Interviewer: The target is an SH3 domain-containing protein from Verrucomicrobiota, and the binder is a 71-residue minibinder.

The target sequence is: MQRFTANSDYEEQDRRPIRLDVGDEVTAGPPDRAWPGWIWATDRDGNHGYIPEDDLQAIDGGRFRVTRAFDPTVLTIRRGDRLESLRQIHGWHWCRNEAGAEGWVAGYLLRPE

The starting binder is: GIEAIYEILKKYGANDGALFHIALQYRQGKIKIDKNISKEALRRLLKKFILDFDSSTIEAIHKEIIEFLNQ

Structure prediction before any mutation:
């Protein structure tokens, strides 16, 4: 477990987030050459986003089954917040703050303690 | 495409994490970069991703983006 301090404020609201449960199916293109380890996926409702390719299993014809739930929540942070990184994927961290709230934080917003 | 804009931003010091974040939101339709974007709108957009460039850098980036988009 790695600890960070937020180096900036950040807040985001996503009106149509892609949220995936294990067993869901998505369509996706080939792995993104610019962003290795991420795949651009679209759920049955037309919501889309980058999903870690390790969390998807190919079925056929550009269809994938979700093998790890994806929570799209972006954690609201303030500069100086103390954060615990629970998972890191290609420069993004799933973090928990001192209040117990969890969500994604881009690594460029973090300073190692 | 949008990849040229990433290369322009990278030339002026944008980090890969910010560029990925911009790419994500652009593909999600949450941000818009077109030939009508003003320098001030560009500054506000880049600041959203903690890319706080000075005025001369914003002007240079804006010029290159507009030139690219008008090709």
């Amino acid at each position: 477990m790695q600890r960070f301090t937020a180096n900036s404020d950040y807040e985001e609201q996503d009106r149509r987030p892609i949220r995936l449960d294990v067993g869901d199916e998505v369509t996706a293109g080939p792995p993104d050459r610019a962003w290795p380890g991420w795949i651009w996926a679209t759920d049955r409702d037309g919501n889309h986003g980058y999903i870690p390719e390790d969390d998807l299993q190919a079925i056929d014809g550009g269809r994938f089954r979700v093998t790890r739930a994806f929570d799209p929540t972006v954690l609201t942070i303030r500069r100086g917040d103390r954060l615990e990184s629970l998972r890191q994927i290609h420069g993004w961290h799933w973090c928990r703050n001192e209040a117990g709230a969890e969500g994604w934080v881009a690594g460029y917003l973090l300073r190692p303690e | 495409g949008i990849e040229a804009i990433y290369e322009i931003l990278k030339k002026y010091g944008a980090n890969d994490g910010a560029l990925f974040h911009i790419a994500l939101q652009y593909r999600q339709g949450k941000i818009k970069i077109d030939k009508n974007i003003s320098k001030e709108a560009l500054r506000r957009l880049l600041k959203k991703f903690i890319l706080d460039f000075d005025s001369s850098t914003i002007e240079a980036i804006h010029k290159e983006i507009i030139e690219f988009l008008n090709q």

What is the site like?

Designer: It is rich in aromatic rings. The target presents Trp38, Trp40, Tyr50 and Trp92 on strands, Tyr10 and Trp35 on loops, and Tyr108 on a helix, along with charged loop residues such as Glu12, Asp14, Asp32 and Arg33. The binder meets it mainly through its second helix. All the structures and outcomes here are computed rather than measured, so real binding may differ.

Interviewer: Each round edits the current lead, the best binder so far, beginning with the starting one. Tell me if leucine 24 to tyrosine compromises binding.

Designer: Yes, predicted binding is compromised. The binder's Leu24, on the second helix, rests against the target's Tyr50. With tyrosine there is no reliable model of the complex, so trouble fitting the larger, stiffer side chain is only a guess.

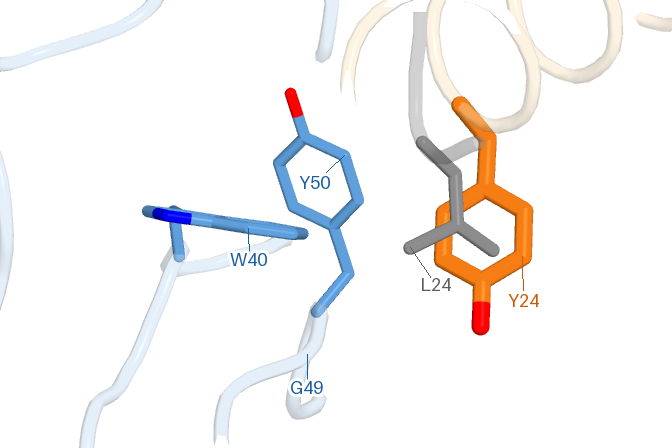
Leucine 24 to tyrosine, with the old side chain gray, the new one orange, and the target's Trp40, Gly49 and Tyr50 blue. Here and below, any dashes link polar atoms that lie close in one sampled model; the text follows the consensus of the predictions, so the two can differ.

Interviewer: What is the expected affinity change for phenylalanine 20 to tryptophan?

Designer: A decrease is expected. The binder's Phe20, on the same helix, nestles among the target's Trp35, Trp38, Tyr50 and Trp92. The variant cannot be placed with confidence, perhaps because a double ring is too large for that space.

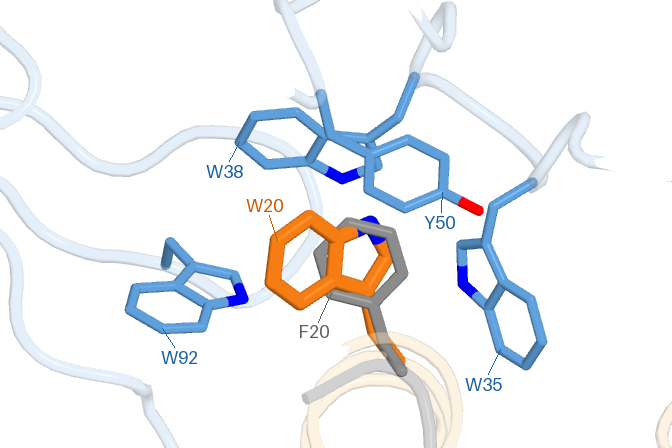
Phenylalanine 20 to tryptophan, among the target's Trp35, Trp38, Tyr50 and Trp92.

Interviewer: Is glycine 17 to phenylalanine a gain-of-affinity edit?

Designer: No, it reduces predicted affinity. Gly17, early in the binder's second helix, only grazes the target's Tyr108, and the variant has no dependable bound arrangement. Having no side chain may be what lets the helix approach closely here.

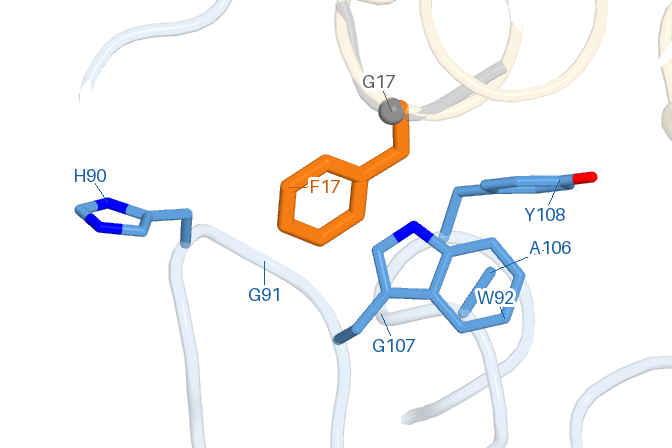
Glycine 17 to phenylalanine, laid onto the earlier design's pose near the target's Trp92, Ala106 and Tyr108.

Interviewer: What's the likely effect of phenylalanine 20 to alanine?

Designer: Likely a loss in modelled binding. The binder's placement becomes uncertain. A methyl group presumably leaves empty most of the space that phenylalanine fills among the target's rings.

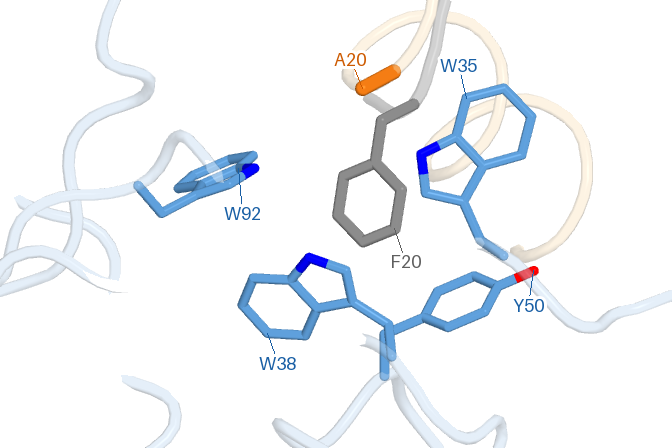
Phenylalanine 20 to alanine, with the target's Trp35, Trp38, Tyr50 and Trp92.

Interviewer: Would phenylalanine 20 to histidine bind any differently from the current lead?

Designer: Yes, it is predicted to bind more weakly. No convincing complex emerges. Histidine keeps a flat ring, but a smaller, more polar one, which probably suits the target's hydrophobic cluster less well.

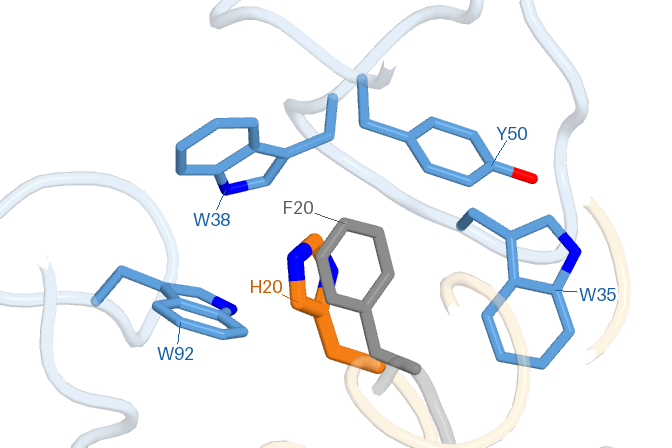
Phenylalanine 20 to histidine, beside the target's Trp35, Trp38, Tyr50 and Trp92.

Interviewer: Tell me if histidine 21 to arginine compromises binding.

Designer: It does, in the prediction. His21, on the binder's second helix, hydrogen bonds to the target's Tyr10, Glu12 and Tyr108, and lies against those tyrosines and Trp92. With arginine the binding geometry is unresolved. A long, flexible, charged side chain may be unable to mimic a compact ring that both packs and hydrogen bonds.

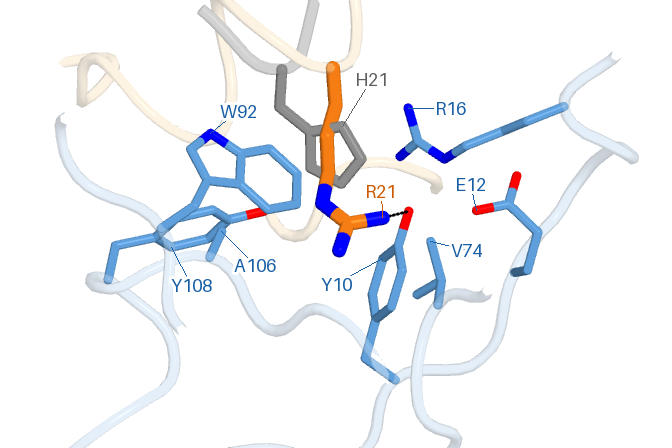
Histidine 21 to arginine, near the target's Tyr10, Glu12, Trp92 and Tyr108.

Interviewer: What affinity change is expected for lysine 30 to asparagine?

Designer: A large predicted increase, and this becomes the current lead. Lys30, in a binder loop, forms a salt bridge with the target's Glu12, whereas asparagine hydrogen bonds to it. Meanwhile the target's Tyr10 loses a hydrogen bond from the binder's Gln25 and gains packing from the binder's Lys48. Giving up a salt bridge sounds costly, but exposed ones often contribute little, and the shorter side chain may let the surrounding interface settle better.

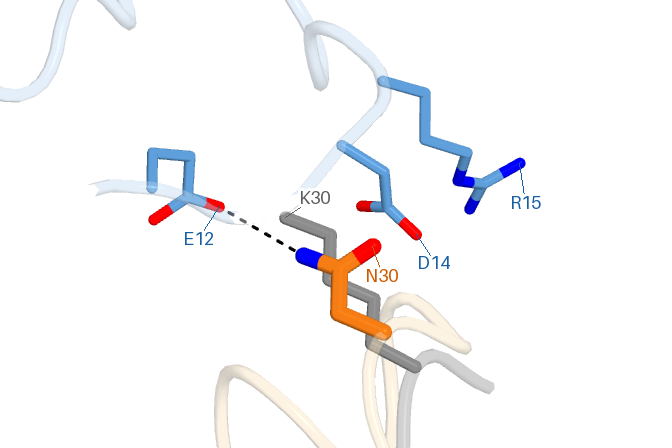
Lysine 30 to asparagine, with the target's Glu12, Asp14 and Arg15.

Interviewer: With Asn30 carried forward, does lysine 48 to alanine gain affinity?

Designer: No, computed affinity falls sharply. Lys48, on the binder's third helix, leans on the target's Tyr10, and the alanine variant yields no trustworthy complex. Lysine's long hydrocarbon stem can cover an aromatic ring that alanine probably cannot reach.

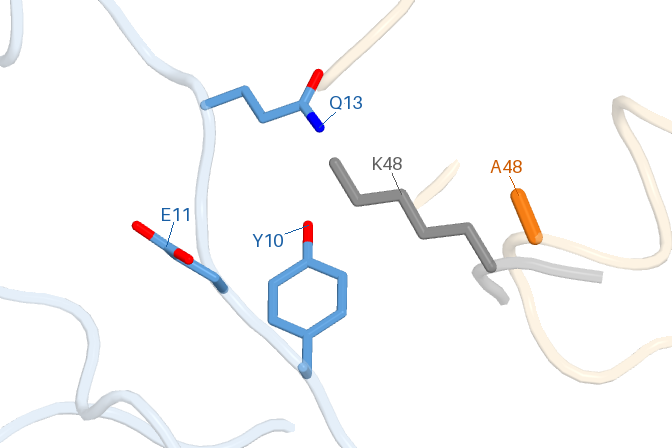
Lysine 48 to alanine, near the target's Tyr10, Glu11 and Gln13.

Interviewer: What's the likely effect of histidine 21 to tyrosine?

Designer: A large loss in predicted binding. Tyrosine still meets the target's Tyr10 and Trp92 and hydrogen bonds to Tyr10, but histidine's packing and hydrogen bond with the target's Tyr108 are gone. The binder's Leu24, Gln25 and Lys48 lose contacts too. Its Arg27 gains a hydrogen bond to the backbone of the target's Asp32, but its Glu3 and Arg27 approach like charges on the target. The longer ring seems to shift the whole interface.

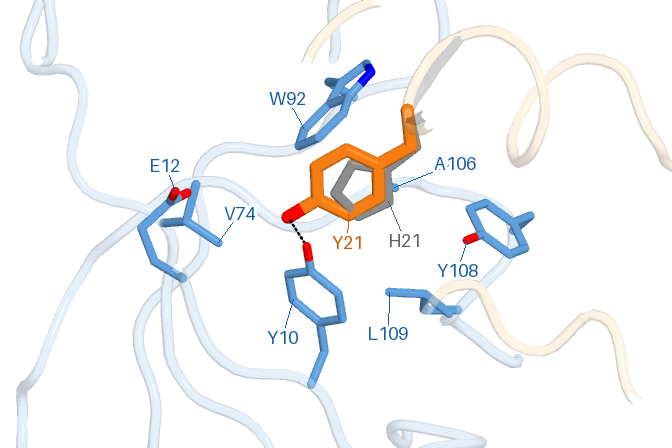
Histidine 21 to tyrosine, with the target's Tyr10, Glu12, Trp92 and Tyr108.

Interviewer: Would leucine 24 to tyrosine, now alongside Asn30, bind any differently from the current lead?

Designer: Yes, more weakly, as modelled. In this lead, leucine touches the target's Tyr50 and Trp92. Tyrosine keeps Tyr50, trades Trp92 for the target's Trp40 and Asp14, and hydrogen bonds to Asp14. The binder's Gln28 gains contacts too, but its Arg27 stops packing against the target's Tyr50, and its Lys48 leaves the target's Tyr10. The new contacts apparently don't repay those lost.

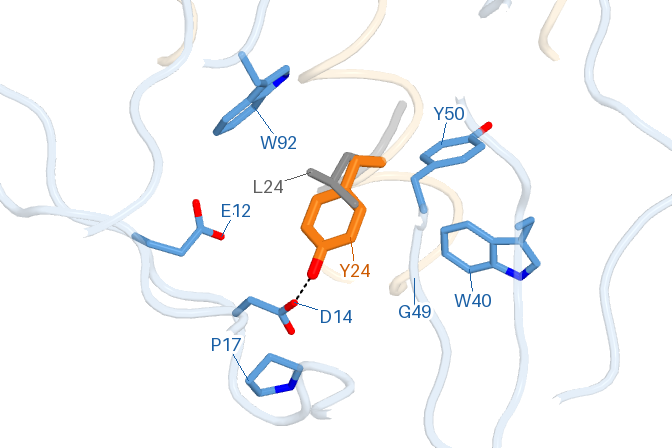
Leucine 24 to tyrosine, among the target's Asp14, Trp40, Tyr50 and Trp92.

Interviewer: Tell me if phenylalanine 20 to serine compromises binding.

Designer: Yes, predicted binding suffers severely. The binder has no well-defined position on the target. Serine is both small and polar, so it probably offers little to the rings that surround phenylalanine.

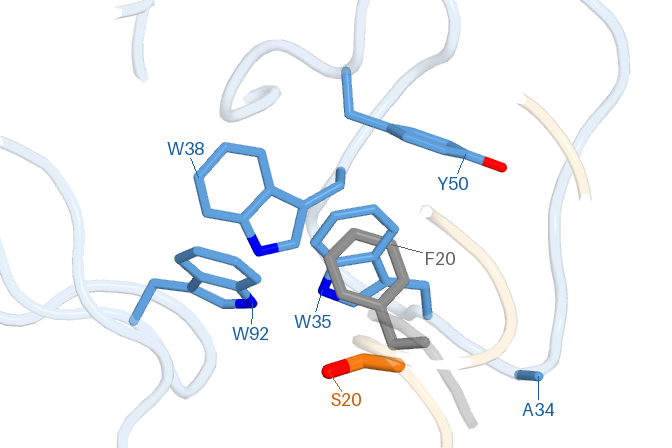
Phenylalanine 20 to serine, with the target's Trp35, Trp38, Tyr50 and Trp92.

Interviewer: What is the expected affinity change for phenylalanine 20 to isoleucine?

Designer: A large decrease is expected. Isoleucine still reaches the target's Trp38, Tyr50 and Trp92, but misses Trp35. Elsewhere the binder gains contacts through Gly17, Ala23 and Phe49 and loses some through Leu24, Lys48 and Ile50. Being hydrophobic appears insufficient here without the shape and reach of a phenyl ring.

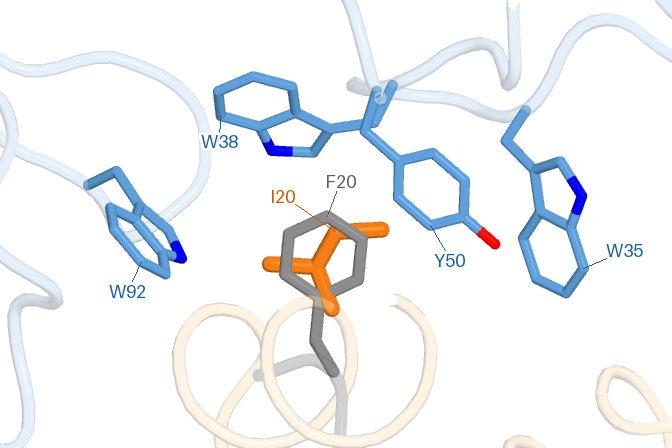
Phenylalanine 20 to isoleucine, among the target's Trp35, Trp38, Tyr50 and Trp92.

Interviewer: Is leucine 24 to arginine a gain-of-affinity edit?

Designer: No, predicted affinity is about unchanged, so the current lead stays. Arginine preserves the packing against the target's Tyr50 and Trp92 and adds a salt bridge to its Glu12. The backbone of the binder's Phe49 also gains a hydrogen bond to the target's Tyr108. Arginine's flexible stem may stand in for leucine as tyrosine cannot, while the cost of taking its charge out of water may cancel the new bonds.

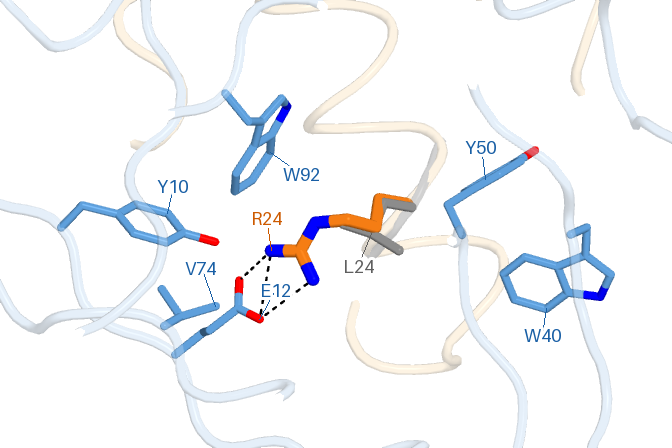
Leucine 24 to arginine, with the target's Glu12, Tyr50 and Trp92.

Interviewer: What's the likely effect of glycine 17 to phenylalanine on this lead?

Designer: A steep loss in computed binding. Glycine just brushes the target's Tyr108, and with phenylalanine the complex is again uncertain. A loss in both backgrounds suggests that light contact need not mean room for a ring.

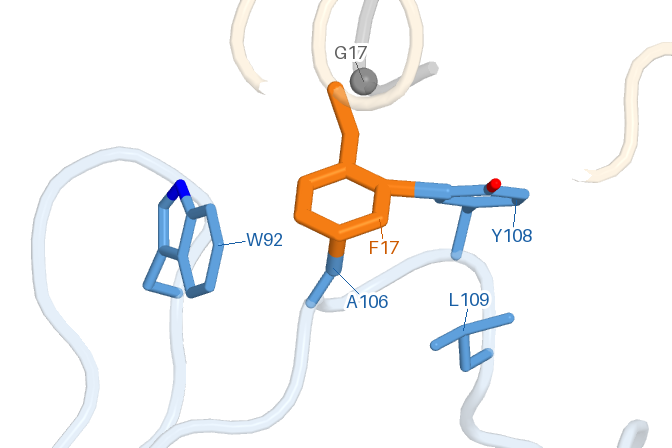
Glycine 17 to phenylalanine, near the target's Trp92, Ala106, Tyr108 and Leu109.

Interviewer: Would glutamine 28 to serine bind any differently from the current lead?

Designer: Yes, it is expected to bind more weakly. Gln28, late in the binder's second helix, lies against the target's Trp40. Serine only skims that ring and the target's Asp14, and the binder's Lys48 comes off the target's Tyr10. Serine is probably too short for this spot.

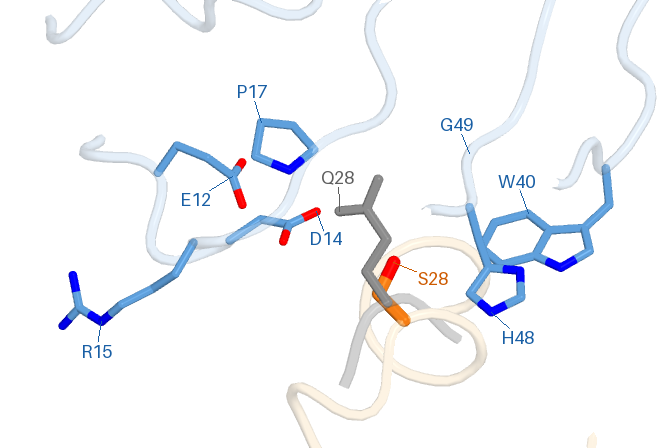
Glutamine 28 to serine, beside the target's Asp14, Trp40 and His48.

Interviewer: Tell me if alanine 18 to tryptophan compromises binding.

Designer: Yes, heavily, according to the prediction. Ala18, on the binder's second helix, sits against the target's Tyr108. Tryptophan gives no credible bound structure, possibly because its bulk holds the helix away.

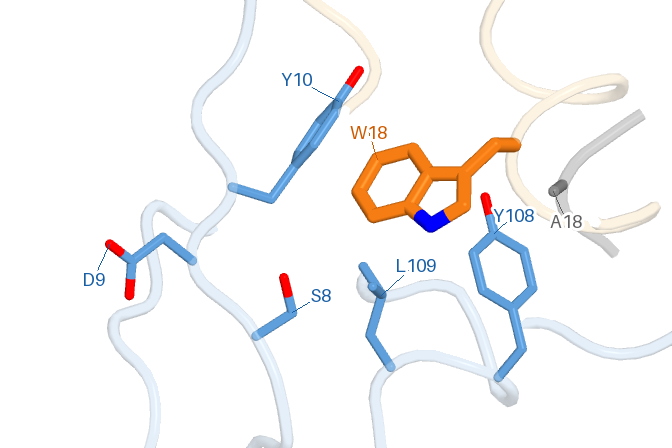
Alanine 18 to tryptophan, with the target's Ser8, Tyr10, Tyr108 and Leu109.

Interviewer: What affinity change is expected for histidine 21 to phenylalanine?

Designer: A large predicted decrease. Phenylalanine stays against the target's Tyr10 and Trp92, but loses its Tyr108 and makes none of histidine's hydrogen bonds. The binder's Asn15 and Phe49 pick up that tyrosine, while its Leu24, Gln25 and Lys48 lose contacts. Taken with arginine and tyrosine, this suggests the position needs a ring that is both small and polar.

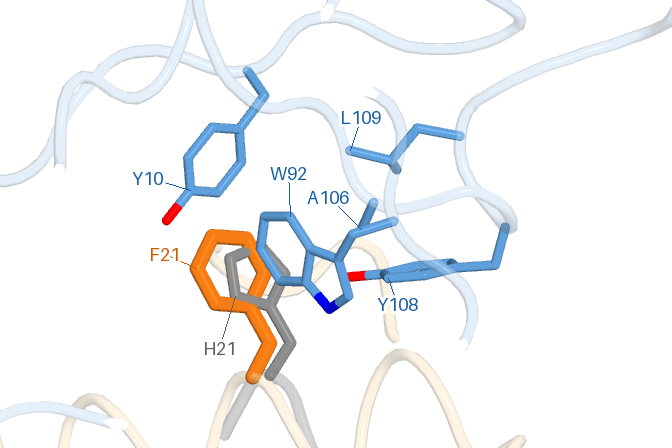
Histidine 21 to phenylalanine, near the target's Tyr10, Trp92 and Tyr108.

Interviewer: Is alanine 18 to isoleucine a gain-of-affinity edit?

Designer: Yes, predicted affinity improves, and this becomes the current lead. Like alanine, isoleucine rests on the target's Tyr108. The binder's Ile50 lets go of the target's Ser8 and Leu109, and the binder's Lys10 nears the target's similarly charged Arg33, so the contacts alone don't explain the gain. Isoleucine may cover the tyrosine more fully without tryptophan's bulk.

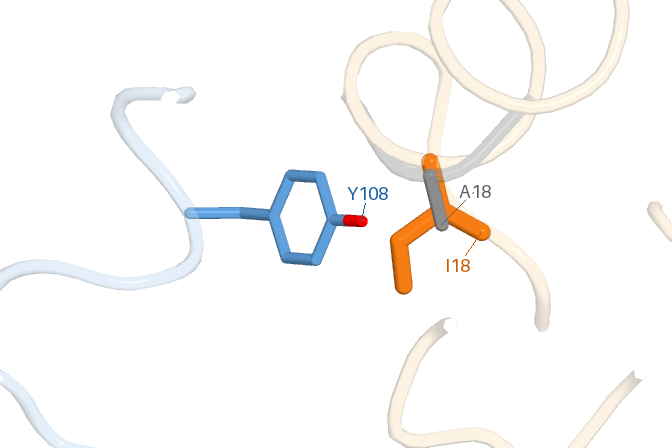
Alanine 18 to isoleucine, beside the target's Tyr108.

Interviewer: Which design ranks best overall?

Designer: The one carrying lysine 30 to asparagine and alanine 18 to isoleucine. It is predicted to bind far better than the start, with a confidently modelled interface.

Its sequence is: GIEAIYEILKKYGANDGILFHIALQYRQGNIKIDKNISKEALRRLLKKFILDFDSSTIEAIHKEIIEFLNQ

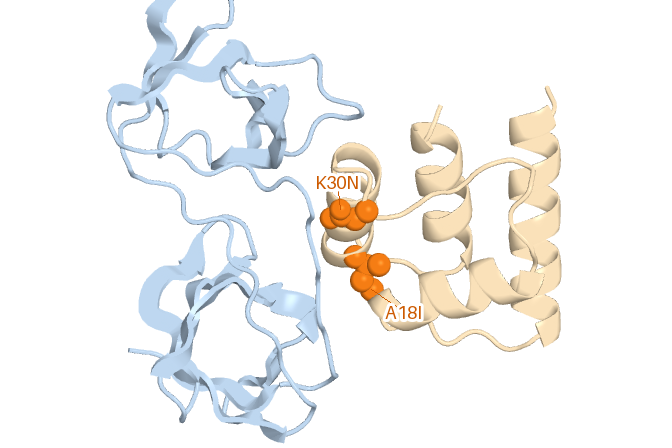
The whole final complex, with the target pale blue, the binder pale orange, and the binder's Ile18 and Asn30 as orange spheres.

Interviewer: So what does this target want from a binder?

Designer: The predictions favor a helix whose side chains closely fit the target's aromatic surface. At its centre, the binder's Phe20 fills the space among the target's Trp35, Trp38, Tyr50 and Trp92, and the binder's His21 hydrogen bonds to the target's Tyr10 and Tyr108. Every replacement tried at either position ranks lower.

Around those, they favor a medium hydrophobic side chain at binder position 18, and leucine or arginine at 24 to span the target's Tyr50 and Trp92. Glutamine at 28 and lysine at 48 supply the length to reach the target's Trp40 and Tyr10. At binder position 30, neutral asparagine is preferred to lysine, and in the best design it lies against the target's Asp14.

They argue against large rings at binder positions 17, 18 and 24, against shortening 28 or 48, and against buying new polar contacts at the expense of existing packing on the target's aromatic rings.